User: The target is a protein-tyrosine-phosphatase from Dinghuibacter, possibly just one domain of it.

Target: MFSLIKRKAPVPLFPFGTDMHSHLLPGVDDGASGVEASLGLIAGLRALGYRSLVTTPHVYSELYPNTPATLAPAFATLQEALTTSEIPLRYAAEYFLDDYVDALLQDKNPLLCIYENWVLVETSFVQAPLDLDRRLFDVQLAGYKPILAHPERYPYWHLDRSKYHDFREKGLLLQVNLLSLTGYYGKAVADTARYLVKEEMVDLVGTDCHHERHIAALQKGAGDILRILEPLVRKDKLLNNHIF

Starting nanobody, numbered sequentially: QVQLVESGGGLVQAGGSLRLSCAVSGRTSSIKSVGWFRQAPGKEREFVATILVLNDGTLYADSVKGRFTISRDTAKNMVFLQMNSLKIEDTALYYCAVVLDDGEAYTVFDNQYDYWGQGTQVTVSS

All structures and binding outcomes here are predicted, not measured.

Could D102F cost the binder some of its predicted grip?

Reply: No, the modelled grip tightens, and this design becomes the incumbent. The start has no reliable pose, whereas F102, in CDR3, rests against the target's H211 and R213. An aromatic ring plausibly suits their flat side chains.

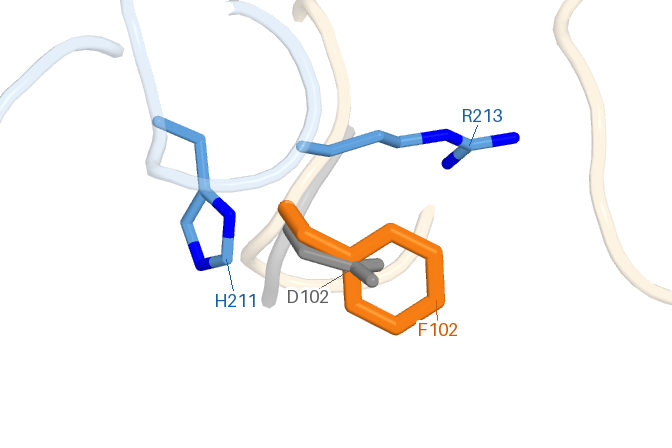
D102F beside H211 and R213, with the old side chain gray, the new one orange and target residues blue, as in every close-up. Throughout, dashed lines are the polar contacts of just the one model drawn; some don't hold up in repeat predictions, and the text doesn't count them.

User: Does K32F leave the target bound more firmly than the incumbent does?

Reply: No, far less firmly in the prediction. K32, in CDR1, hydrogen-bonds to the backbone of the target's D30, and with F32 no convincing pose emerges. A ring may be a poor match for this acidic loop.

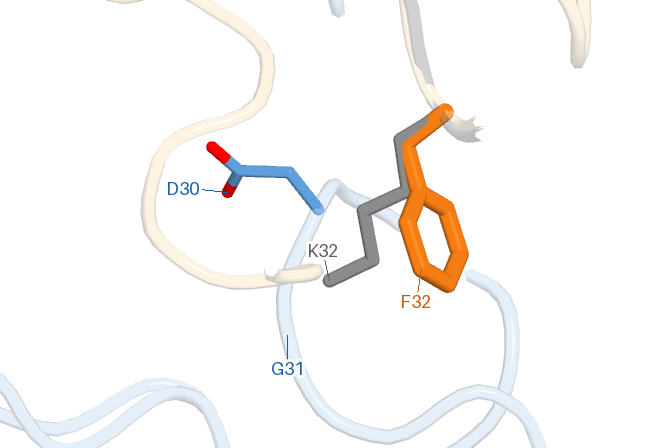
K32F near D30 and G31, overlaid on the earlier pose.

User: My colleague thinks the L52F design binds more poorly than the incumbent. Is that the prediction?

Reply: Yes, it is. L52, in CDR2, packs against the target's L63 and Y64, while the F52 complex is uncertain. Both side chains are hydrophobic, so size or shape is the likely problem.

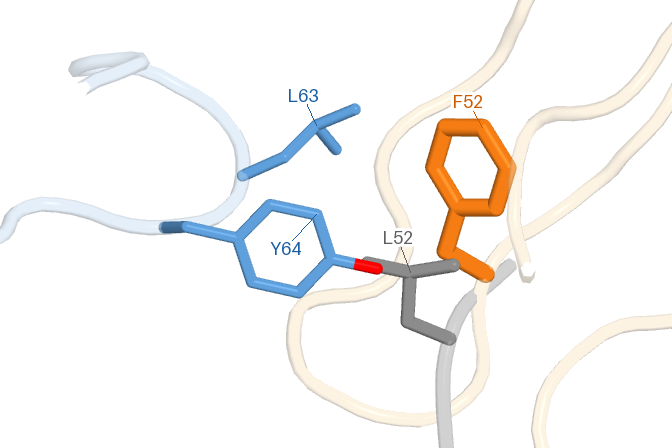
L52F beside L63 and Y64.

User: Could G103S weaken the hold on the target?

Reply: Yes, the predicted hold weakens sharply. G103, in CDR3, only grazes the target's D30, yet serine leaves no dependable pose. The loop may need glycine's backbone freedom, or lack room for a side chain.

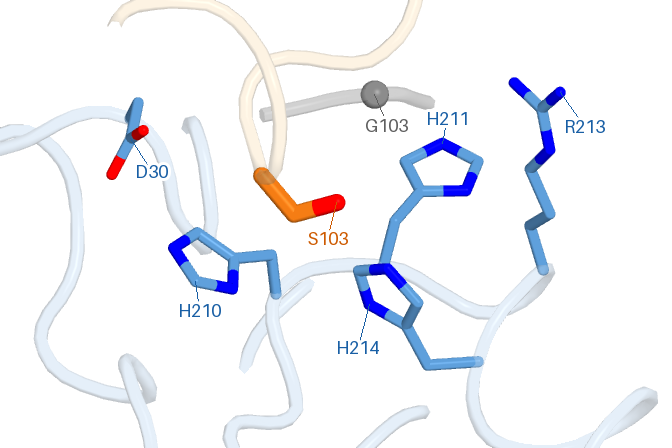
G103S near D30, H210, H211, R213 and H214, overlaid on the earlier pose.

User: I'm curious whether E104P/Y106M binds more firmly than the incumbent.

Reply: No, it is predicted to bind much less firmly. In CDR3, E104 forms a salt bridge with the target's R153 and packs against H210, though it lies near the like-charged D208. Y106 contacts the target's H58, Y60, L63, Y64 and F125 and hydrogen-bonds to E122. Without both, the pose becomes unreliable, and this design cannot apportion the blame.

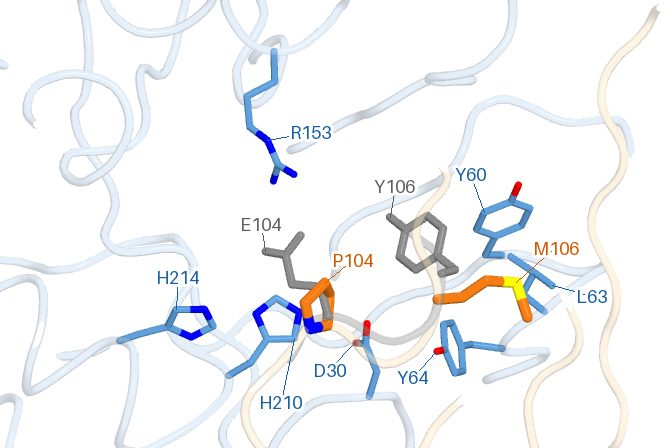
E104P/Y106M near Y60, L63, Y64, R153 and H210, overlaid on the earlier pose.

User: Is my colleague right that F102R/A105G binds more poorly?

Reply: No, computed binding is stronger, making this the incumbent. Position 102 trades packing on the target's H211 and R213 for a hydrogen bond from its backbone to R213, despite bringing two positive charges close. G105 keeps alanine's backbone hydrogen bond to the target's D30 but not its packing. The binder's Y106 also loses H58, Y60 and E122. The loop may settle differently, but these contacts do not readily explain the gain, and neither substitution can be credited alone.

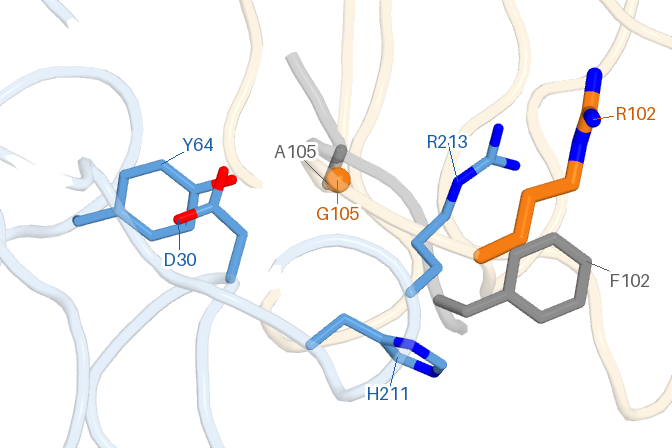
F102R/A105G with D30, Y64, H211 and R213.

User: Could L54W/G103W cost the binder some grip?

Reply: Yes, a great deal in the model, which finds no trustworthy pose. L54, in CDR2, packs against the target's D29 and Y64, while G103 skims D30, H210, H211, R213 and H214. Crowding at 103 would fit the serine result, although W54 may contribute.

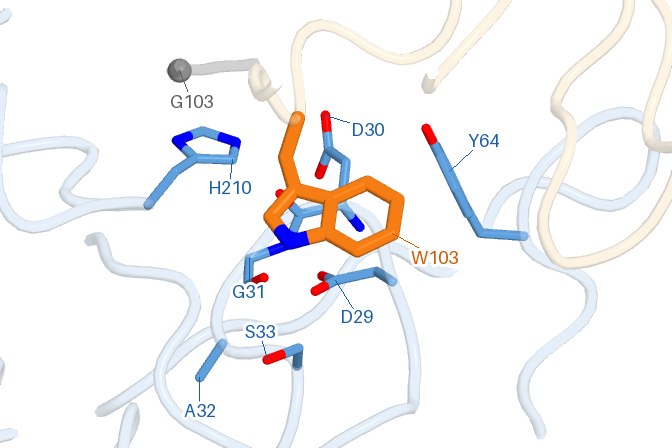
G103W near D29, D30, Y64 and H210, overlaid on the earlier pose.

User: Does V108I hold the target more firmly than the incumbent?

Reply: No, less firmly, as modelled. Valine and isoleucine at this CDR3 position both pack against the target's F125 and V126, so the contacts do not explain the loss. Perhaps valine already fills the space.

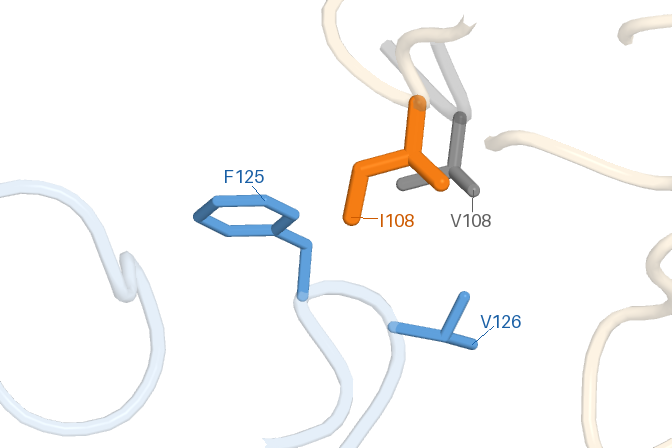
V108I against F125 and V126.

User: Is it true, as my colleague thinks, that L54R binds more poorly?

Reply: No, it is predicted to bind more strongly and takes over as incumbent. Leucine's packing on the target's D29 and Y64 gives way to hydrogen bonds with the backbone of G27 and D29. A long, positive hydrogen-bond donor probably suits this acidic loop better.

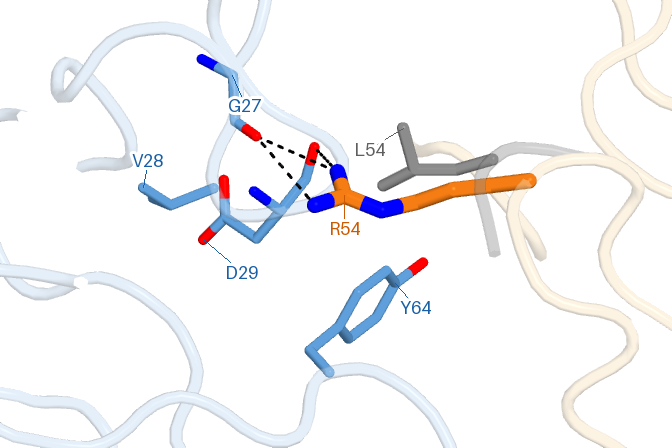
L54R beside G27, V28, D29 and Y64.

User: Could D101L/E104Y loosen the grip?

Reply: Yes, the computed grip loosens greatly, and no clear pose remains. D101, in CDR3, merely brushes the target's H211, whereas E104 pairs with R153 and lies against H210. Losing that salt bridge is a plausible cause, but E104 has again changed alongside another residue.

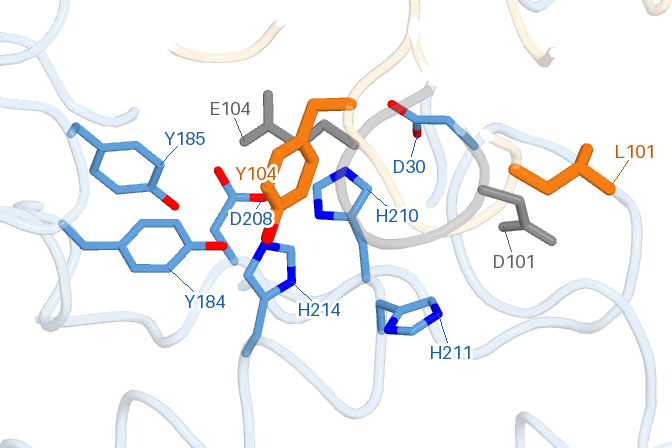
D101L/E104Y near D30, D208, H210, H211 and H214, overlaid on the earlier pose.

User: I wonder whether D101E alone leaves the target bound more firmly.

Reply: No, predicted binding is weaker. E101 still grazes the target's H211 and now S33 too. Elsewhere, the binder's K32 gains a hydrogen bond to the D30 backbone, F109 meets R153, and D114 forms a salt bridge with R213. These additions do not account for the decline, and they show that more contacts need not mean a better design.

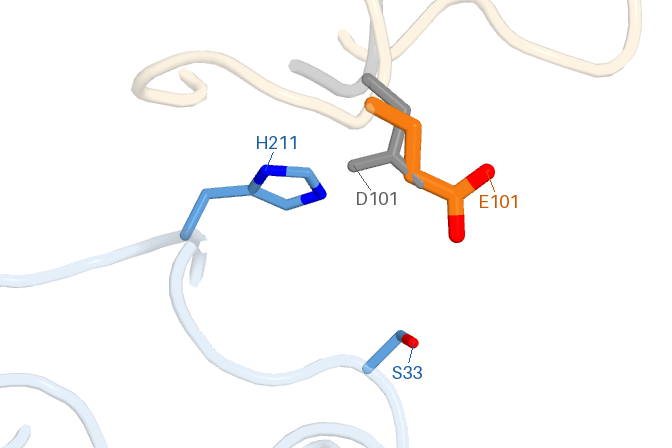
D101E near S33 and H211.

User: My colleague expects Y106M alone to bind more poorly than the incumbent. Do the predictions agree?

Reply: Yes, and by a wide margin. Tyrosine packs against the target's L63 and Y64, but methionine retains only L63. The binder's K32 gains a hydrogen bond to the D30 backbone, and R102 gains packing and a backbone hydrogen bond with H211, without making up the loss. A flexible chain apparently cannot replace the broad ring.

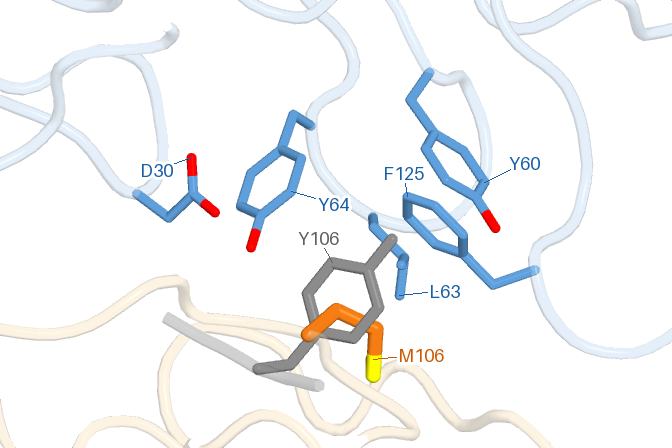
Y106M with D30, Y60, L63, Y64 and F125.

User: Could R54F cost the binder some of its hold?

Reply: Yes, the modelled hold is far weaker, with no credible pose. Phenylalanine cannot make arginine's hydrogen bonds to the target's G27 and D29 backbone. Leucine lacks them too yet supports a pose, so the ring's bulk or shape probably adds to the cost.

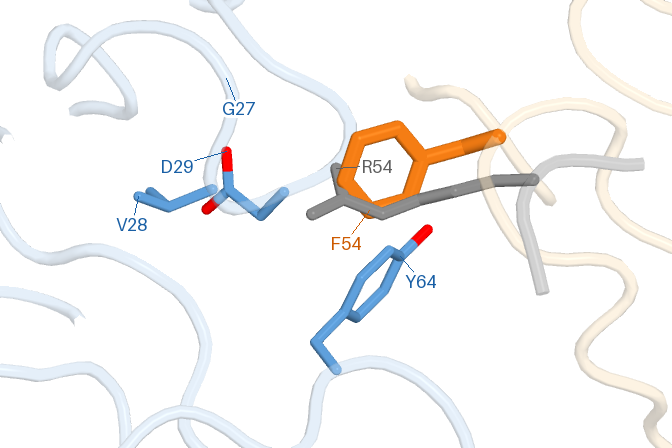
R54F beside G27, V28, D29 and Y64.

User: Does F109I bind more firmly than the incumbent?

Reply: No, much less firmly by prediction. F109, in CDR3, packs against the target's F125 and P155, and isoleucine leaves the placement unresolved. Aromatic rings pack well against both phenylalanine and proline, which a shorter, branched side chain may struggle to reach.

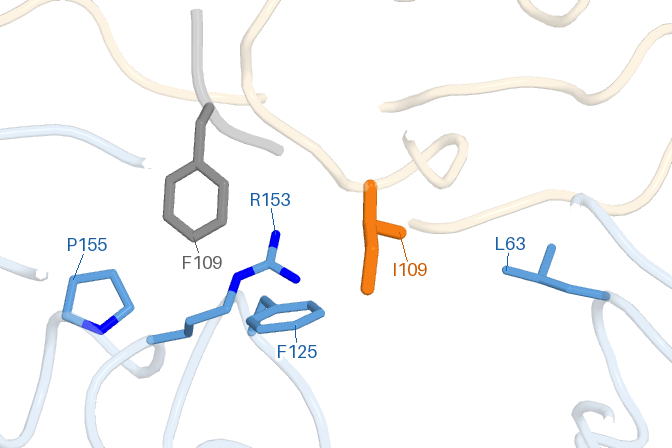
F109I near L63, F125, R153 and P155, overlaid on the earlier pose.

User: Is my colleague correct that Y106G binds more poorly?

Reply: Yes, far more poorly in the model. Glycine removes the side chain that lies against the target's L63 and Y64, and no reliable pose is found. Together with the methionine result, this suggests the tyrosine is an anchor.

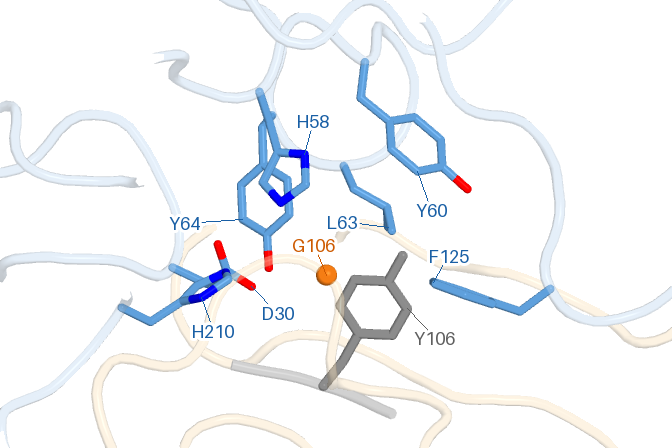
Y106G near Y60, L63, Y64 and F125, overlaid on the earlier pose.

User: Could T58A loosen the binder's grip?

Reply: No, the predicted grip tightens, and this design becomes the incumbent. Threonine and alanine at this CDR2 position both make only glancing contact with the target's E62 and L63, so the contacts leave the gain unexplained. A smaller side chain may let its neighbors settle more comfortably.

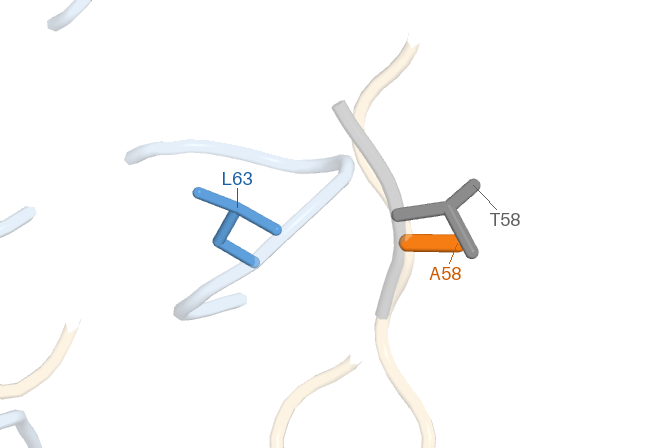
T58A beside L63.

User: Does V108Y leave the target bound more firmly?

Reply: No, computed binding is far weaker. Valine sits against the target's F125 and V126, while tyrosine yields no dependable pose. With isoleucine also losing ground, this spot seems to have little spare room.

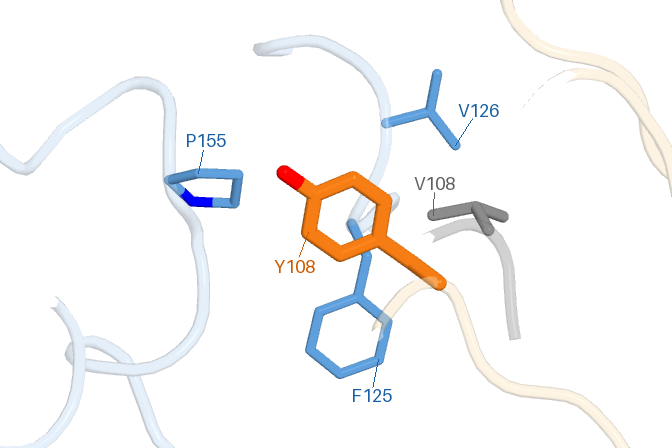
V108Y near F125, V126 and P155.

User: Which design is best overall, and what does this target want?

Reply: The best carries L54R/T58A/D102R/A105G. It is predicted to bind far better than the start, although confidence in its interface is only moderate.

Its sequence: QVQLVESGGGLVQAGGSLRLSCAVSGRTSSIKSVGWFRQAPGKEREFVATILVRNDGALYADSVKGRFTISRDTAKNMVFLQMNSLKIEDTALYYCAVVLDRGEGYTVFDNQYDYWGQGTQVTVSS

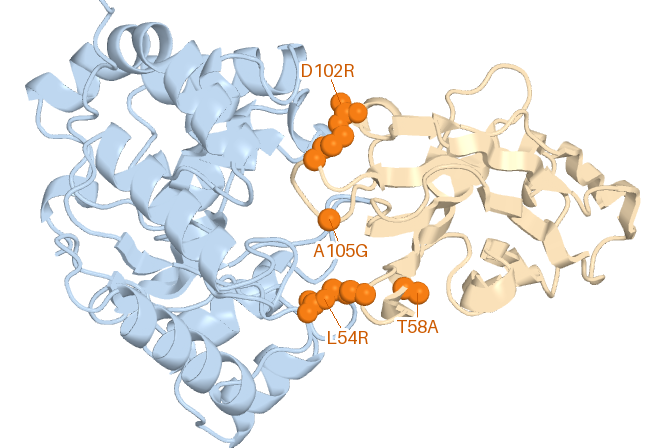
The final complex, with the target pale blue, the binder pale orange and side chains that differ from the start as orange spheres.

The predictions favor a hydrophobic interface with specific polar partners. The target's L63 and Y64 take the binder's L52 and Y106, while its F125, V126 and P155 patch takes a compact V108 and an aromatic F109. Arginine is preferred at 54, where it finally hydrogen-bonds to the target's G27 backbone and packs on Y64.

They also favor glycine at 103, aspartate at 101, lysine at 32 and a small residue at 58. E104 keeps its salt bridge to the target's R153, and R102 and G105 use their backbones to bond with R213 and D30, though none of these three is tested alone. The binder's F47, N55 and D62 add untested contacts with V126, L63 and Q127, respectively.

The predictions argue against phenylalanine at 32, 52 or 54, a side chain at 103, extra bulk at 108, and giving up the ring at 106 or 109.